Engineer: The target is a thioredoxin family protein from Psychrobacter, with this sequence: MHNGNNIKALRARIIEASPNLCSAESSDKWWLLGTSGCHLCEIAEQLMVRFQSVQPITYENVDIADFNEDLMMEFATTIPVILTPSKRLDYPFSVMDLQQLLAHN

The starting design is a helical minibinder of 80 residues: SPERFFEAAYEELRPIAEEYGMGEEFEELFERLFRILKEKGPKAARRELRKPVLALGRSDMGEFGRELLEKIRELRRRFQ

Backbone model:
């Protein structure tokens, strides 16, 4: 059972575990969680870039290899993952899924 | 001791990599990791060990990646 409060708490844990990652500037951004060399993460980013070109979202890449071990292991088998300020979306996802995420974010 | 951690990681991860036919790739990775450990320190080396293993997670090599991550986790517990 996940809701916006759970996602806000998760994003706060990520910021605490990776103080160089985010500032107040990142509070509105979508995060694309992954790591370099991850083929599905590259595909997901290509989709995000295309989506960003036609929709008013901002995102940044978040490398889970930089997390503390416990937090890293929460994502190790699910990347790529999109975290918005209030929702989580695990790969696979389509343009329609991103549109739904934006509409209900 | 970060050097002891990476030495143990080499010894204990190698049989897993050989089981999956990735022995040569594993040797190349650890040559690079020991260099990074000396030049940039243990935080950088740990990140560079994690990245290729994490990249396997959703691929057809996902079982290999999971076995590596579990062994790394076991090693971290022993060296804390």

What site does it occupy?

Analyst: All structures and binding effects here are computational predictions, with no experimental measurements behind them. The site combines two target loops, Thr35 to Cys38 and Ala76 to Ile79, with hydrophobic helix residues Leu40, Ile64, Ala65, Met72 and Met73. Asp63, Asp66, Glu69 and Asp70 add negative charge. The binder meets it mainly through helix 3, with help from helix 4. The best design so far serves as the baseline for each new one.

Engineer: What's the likely effect of Arg58Glu with Leu69Ile?

Analyst: Likely a large loss in predicted binding. Binder Arg58, on helix 3, lies against target Leu40 and Thr78 and hydrogen bonds to the Thr78 backbone, while binder Leu69, on helix 4, only grazes target Met72, Met73 and Ala76. The variant has no reliable bound position. Glutamate cannot donate that hydrogen bond, which may matter, but the two edits aren't separated.

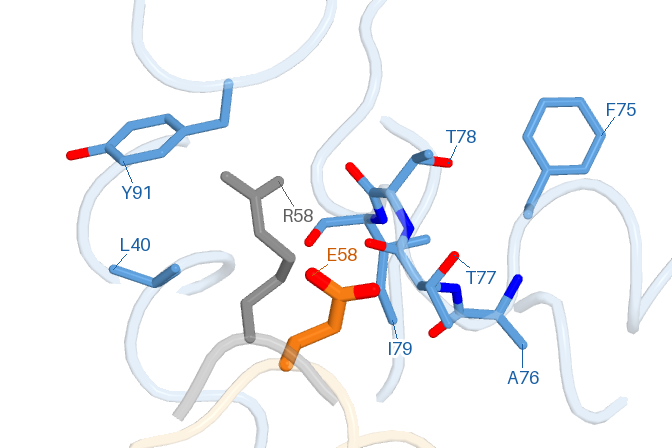
Arg58Glu is overlaid on the earlier pose, with the old side chain gray, the new one orange, and target residues including Leu40 and Thr78 blue. Throughout, dashed lines are the polar contacts of just the one model drawn; a bond that most other predictions lack is treated as absent in the text.

Engineer: Does the Arg32Glu variant bind more tightly than the baseline?

Analyst: Yes, it is predicted to, and it becomes the baseline. Position 32, on binder helix 2, has no lasting target contact with either side chain, so contacts don't explain the gain. A less positive binder may suit the protein's charge balance better.

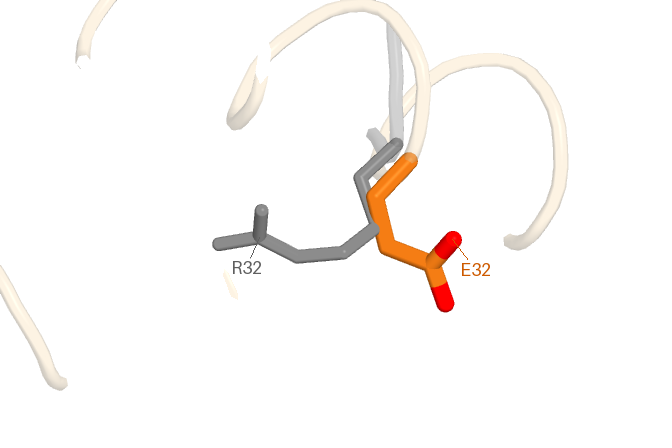
Arg32Glu is shown with no target residue near enough to draw.

Engineer: True or false: Arg58Glu with Leu69Val makes a weaker binder.

Analyst: True, far weaker in the prediction. In this baseline, binder Arg58 rests against target Leu40 and Thr77 to Ile79, hydrogen bonding to the Thr77 and Ile79 backbones, while binder Leu69 remains marginal. Again the variant can't be placed with confidence. A carboxylate facing backbone carbonyls is a plausible cause, though the valine may contribute.

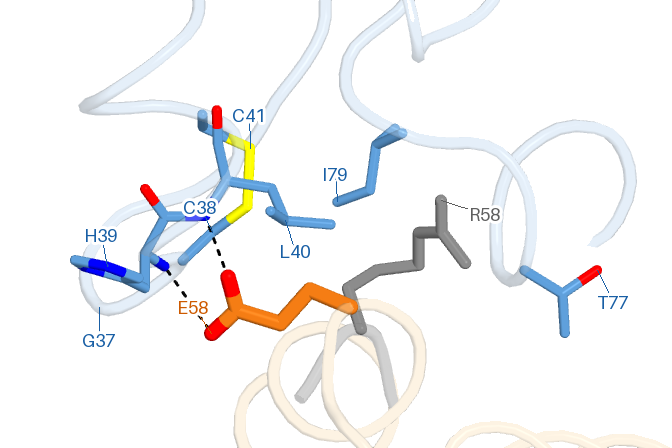
Arg58Glu appears near target Cys38, Leu40, Thr77 and Ile79.

Engineer: Is the design with Arg50Ile and Ala55Phe worse at binding?

Analyst: Yes, it is modelled as much worse. On helix 3, binder Arg50 hydrogen bonds to the backbone of target Ala65 and Phe67, and binder Ala55 fits against target Gly37 and Cys38. After the edits the binder shifts: Ile50 meets target Glu69 and Met73, and Phe55 just brushes target Ser36. Binder Arg46 gains a salt bridge to target Glu69, but binder Arg47 loses its bridge to target Asp66. The ring may be too bulky for the loop, although either edit could be responsible.

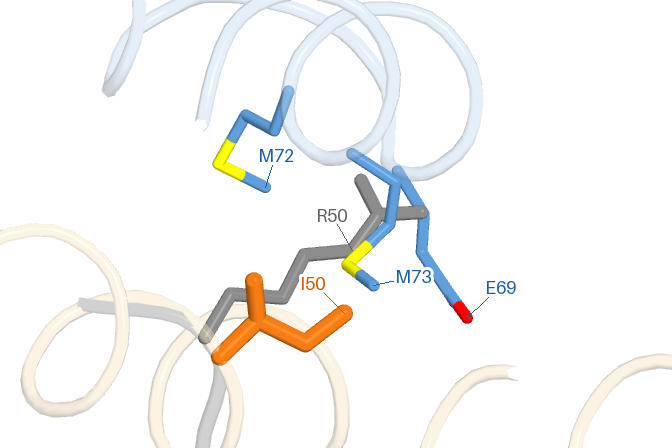
Arg50Ile is shown by target Glu69, Met72 and Met73, with the old binder overlaid on the new pose.

Engineer: Is Leu54Phe neutral as far as binding goes?

Analyst: No, it's predicted to be highly detrimental. Binder Leu54, on helix 3, nestles among target Thr35, Ile64, Ala65, Met72 and Ala76, a largely hydrophobic pocket. With phenylalanine, no convincing complex forms. The ring is hydrophobic too, so its size and flat shape are the probable trouble.

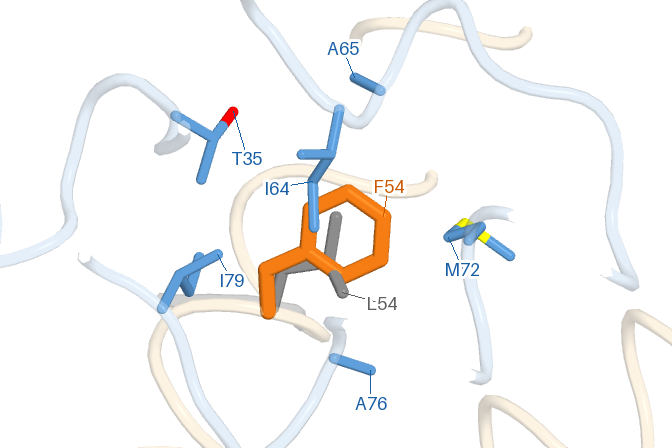
Leu54Phe sits among target Thr35, Ile64, Ala65, Met72 and Ala76.

Engineer: Should Gly57Leu be considered a downgrade?

Analyst: No, it's a large predicted upgrade and the new baseline. Binder Gly57 has no stable contact, whereas leucine lightly touches target Ala76, and binder Arg47 now also leans on target Ala65. That is little new contact for such a gain. Leucine favors helices much more than glycine does, so it may steady helix 3, which carries most of the interface.

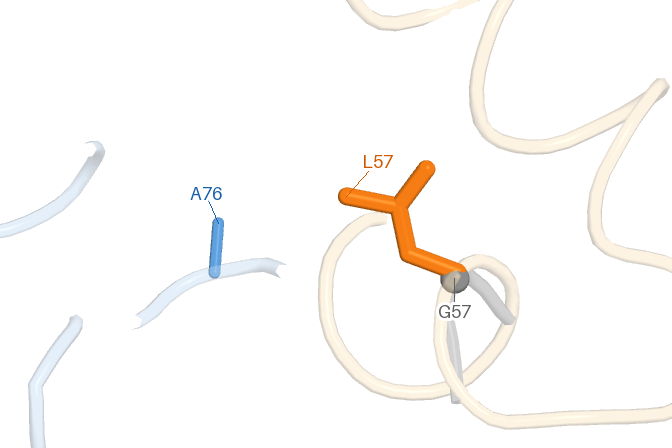
Gly57Leu is shown beside target Ala76.

Engineer: What's the likely effect of Leu54Ala?

Analyst: A loss in binding is expected. Of the target pocket around the leucine, alanine reaches only Thr35. Elsewhere, binder Arg50 takes over the salt bridge to target Glu69 from binder Arg73, binder Val53 meets target Met72, and binder Ala55 leaves target Cys38. These adjustments apparently can't make up for an underfilled pocket.

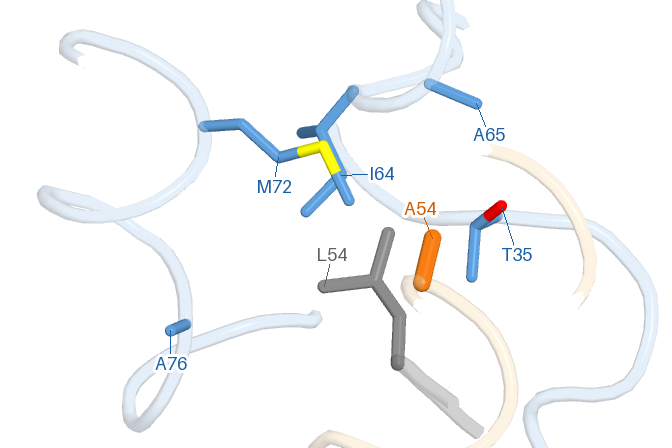
Leu54Ala faces target Thr35, Ile64, Ala65, Met72 and Ala76.

Engineer: Does the Ala55Lys variant bind more tightly?

Analyst: No, its computed binding is far weaker. The alanine sits against target Cys38, while lysine contacts target Gly37 instead, and binder Arg76 picks up target Glu69. So close to the loop, there may be too little room for a long, charged side chain.

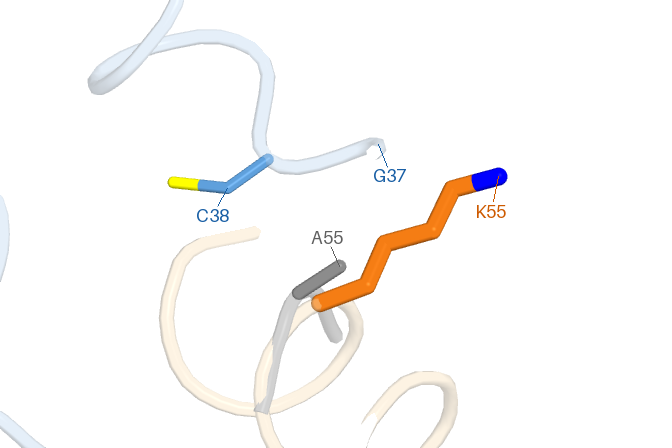
Ala55Lys lies next to target Gly37 and Cys38.

Engineer: True or false: Leu57Phe weakens binding.

Analyst: True, and the predicted drop is large. Both side chains only skim target Ala76, so the contacts offer no explanation. Phenylalanine might support helix 3 less well or fit poorly against the rest of the binder.

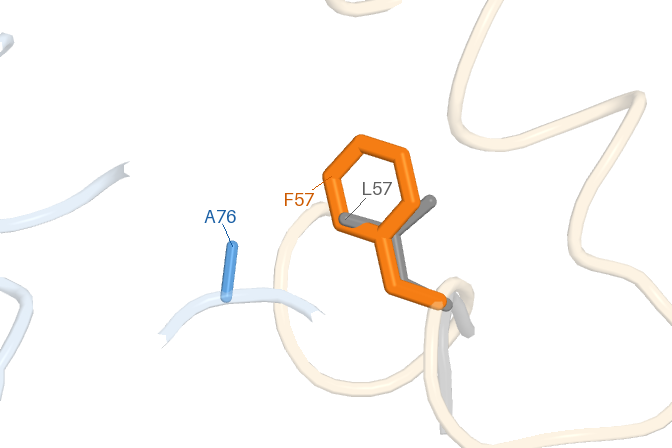
Leu57Phe is drawn with target Ala76.

Engineer: Is the Leu54Met variant worse than the baseline?

Analyst: Yes, far worse by prediction. Leucine's seat among target Ile64, Met72 and their neighbors gives way to a complex too uncertain to read. Methionine is similar in size but unbranched and more flexible, which suggests that the pocket selects for shape as well as hydrophobicity.

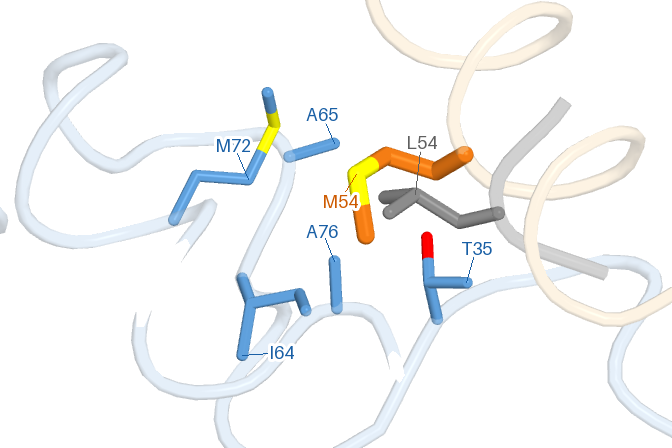
Leu54Met appears with target Thr35, Ile64, Ala65, Met72 and Ala76.

Engineer: Is Arg58Trp a neutral edit?

Analyst: No, it's modelled as very harmful. Arginine runs along target Leu40 and the Thr77 to Ile79 loop, whereas the tryptophan variant finds no dependable pose. A rigid ring with a single donor probably can't reproduce the backbone hydrogen bonds of arginine's guanidinium group.

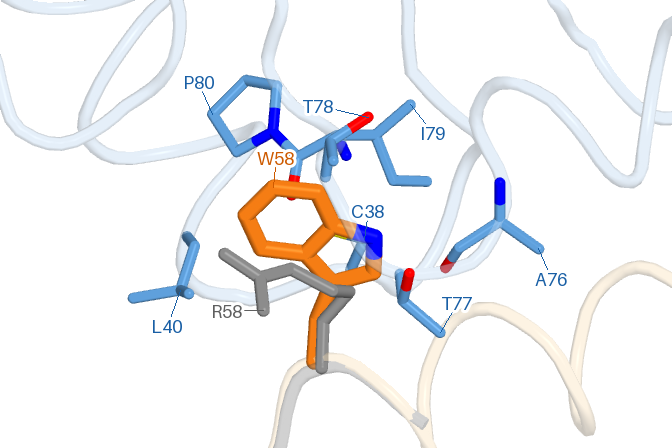
Arg58Trp is overlaid on the earlier pose near target Leu40, Thr77, Thr78 and Ile79.

Engineer: Would Arg50Trp count as a downgrade?

Analyst: No, it's essentially a lateral move in predicted binding, so the baseline stays. Arginine's hydrogen bonds to the backbone of target Ala65 and Phe67 go. Tryptophan keeps contact with target Met72 and extends over Glu69 and Met73, while binder Lys51 settles against target Ala65. The added packing seems to repay the lost bonds.

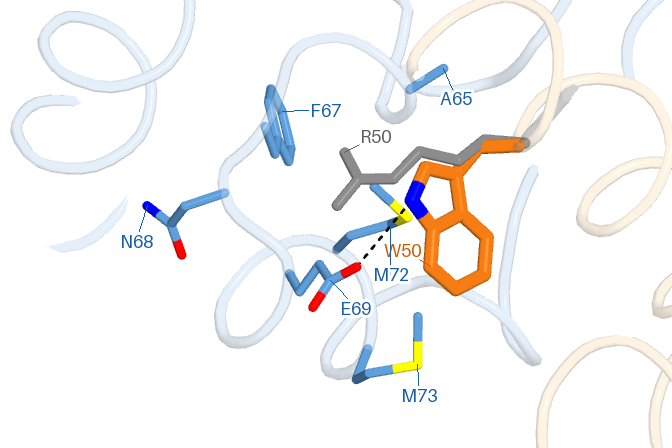
Arg50Trp is shown with target Ala65, Phe67, Glu69, Met72 and Met73.

Engineer: What is Leu54Glu likely to do?

Analyst: It brings a large predicted loss. Where leucine fills the target's hydrophobic pocket, glutamate leaves the binder without a credible placement. Burying a charge there, near acidic target residues, is presumably costly.

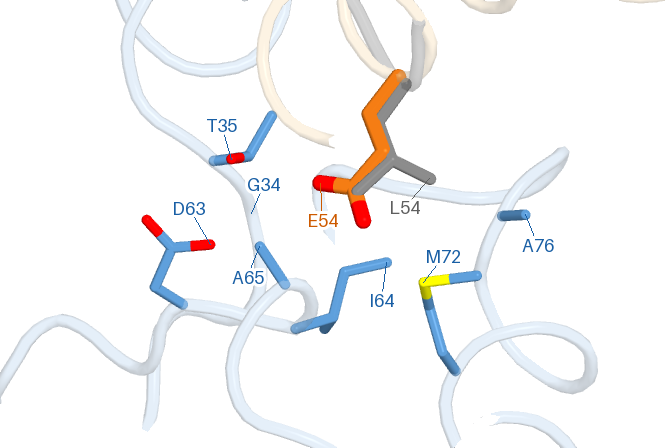
Leu54Glu is overlaid on the earlier pose among target Thr35, Asp63, Ile64 and Met72.

Engineer: Does Leu54Met combined with Arg73Phe bind more tightly?

Analyst: No, binding is predicted to be much weaker. In the baseline, binder Leu54 fills the pocket, and binder Arg73, on helix 4, forms a salt bridge with target Glu69 and touches target Met73. The variant's pose is unresolved. Phenylalanine can't form that bridge, but Leu54Met alone already does severe damage, so the effect of Arg73Phe is unknown.

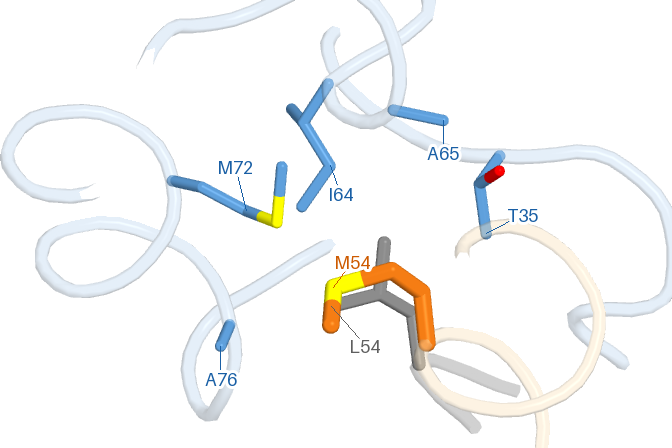
Leu54Met is drawn amid target Thr35, Ile64, Ala65, Met72 and Ala76.

Engineer: True or false: Arg46Glu with Arg50Trp makes a weaker binder.

Analyst: False, it is predicted to be stronger, and both edits enter the baseline. Binder Trp50 again trades backbone hydrogen bonds for packing across target Glu69, Met72 and Met73. Binder Lys51 gains target Ala65, and binder Arg76 gains target Glu69. Position 46, on helix 3, has no persistent contact before or after. Since Arg50Trp alone is neutral, Arg46Glu appears to make the difference, at least alongside tryptophan, perhaps by easing repulsion within an arginine-rich helix.

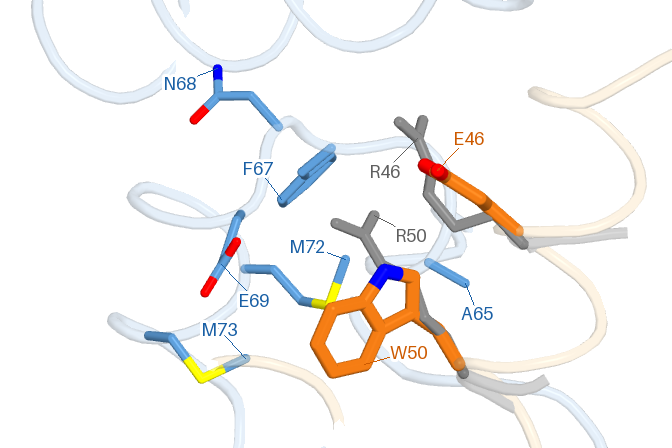
Arg50Trp and Arg46Glu are shown with target residues including Glu69, Met72 and Met73.

Engineer: Is the Lys51Ser variant worse at binding?

Analyst: Yes, it is computed to be far worse. Binder Lys51, on helix 3, lies against target Ala65, and with serine no trustworthy pose emerges. Serine is shorter, uncharged and less suited to helices, so it may sacrifice packing, helix stability or attraction to target Asp63, the lysine's salt bridge partner in the starting design.

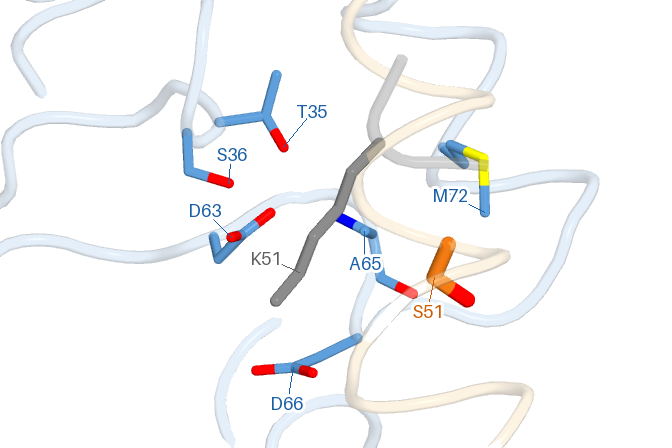
Lys51Ser is overlaid on the earlier pose near target Asp63, Ala65 and Asp66.

Engineer: Is Arg47His neutral for binding?

Analyst: No, it's predicted to be detrimental. Binder Arg47, on helix 3, contacts target Ala65 and forms a salt bridge with target Asp66. Histidine keeps the first contact and hydrogen bonds to the aspartate, but the bridge goes, and binder Lys51 slips off target Ala65. A shorter, mostly neutral side chain seems a poorer partner for that carboxylate.

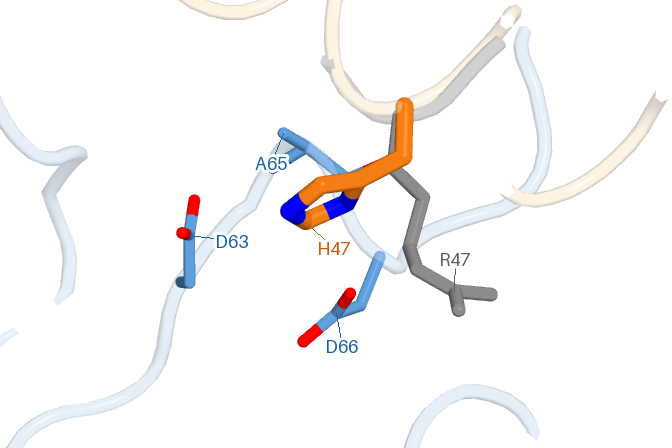
Arg47His appears beside target Asp63, Ala65 and Asp66.

Engineer: Which design is best overall?

Analyst: The one carrying Arg32Glu, Arg46Glu, Arg50Trp and Gly57Leu. It is predicted to be far better than the start, with a confidently modelled interface. Its sequence is: SPERFFEAAYEELRPIAEEYGMGEEFEELFEELFRILKEKGPKAAERELWKPVLALLRSDMGEFGRELLEKIRELRRRFQ

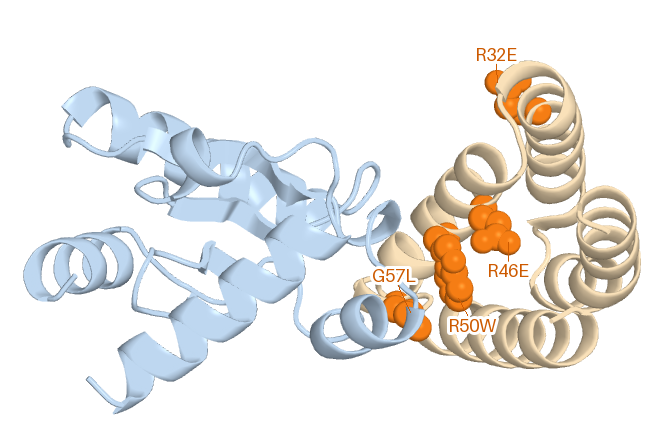
The final complex shows the target in pale blue and the binder in pale orange, with side chains that differ from the start as orange spheres.

Engineer: So what does this target want from a binder?

Analyst: The predictions favor a helix presenting leucine at 54 to the pocket around target Ile64 and Met72, and arginine at 58 to the backbone of target Thr77 and Ile79. They favor a small alanine at 55 against target Gly37 and Cys38, and long, positive side chains at 47 and 51 near target Ala65 and Asp66. Binder position 50 accepts arginine for hydrogen bonding or tryptophan for packing on the target methionines. On helix 4, binder Arg73 and Arg76 pair with target Glu69 and binder Leu69 meets target Met73, though none is tested alone.

Positions with little or no contact matter too: the predictions prefer binder Leu57, Glu32 and, alongside Trp50, Glu46. They argue against smaller, aromatic, more flexible or charged replacements at 54, lysine at 55, phenylalanine at 57, and giving up the positive side chains at 47, 51 or 58.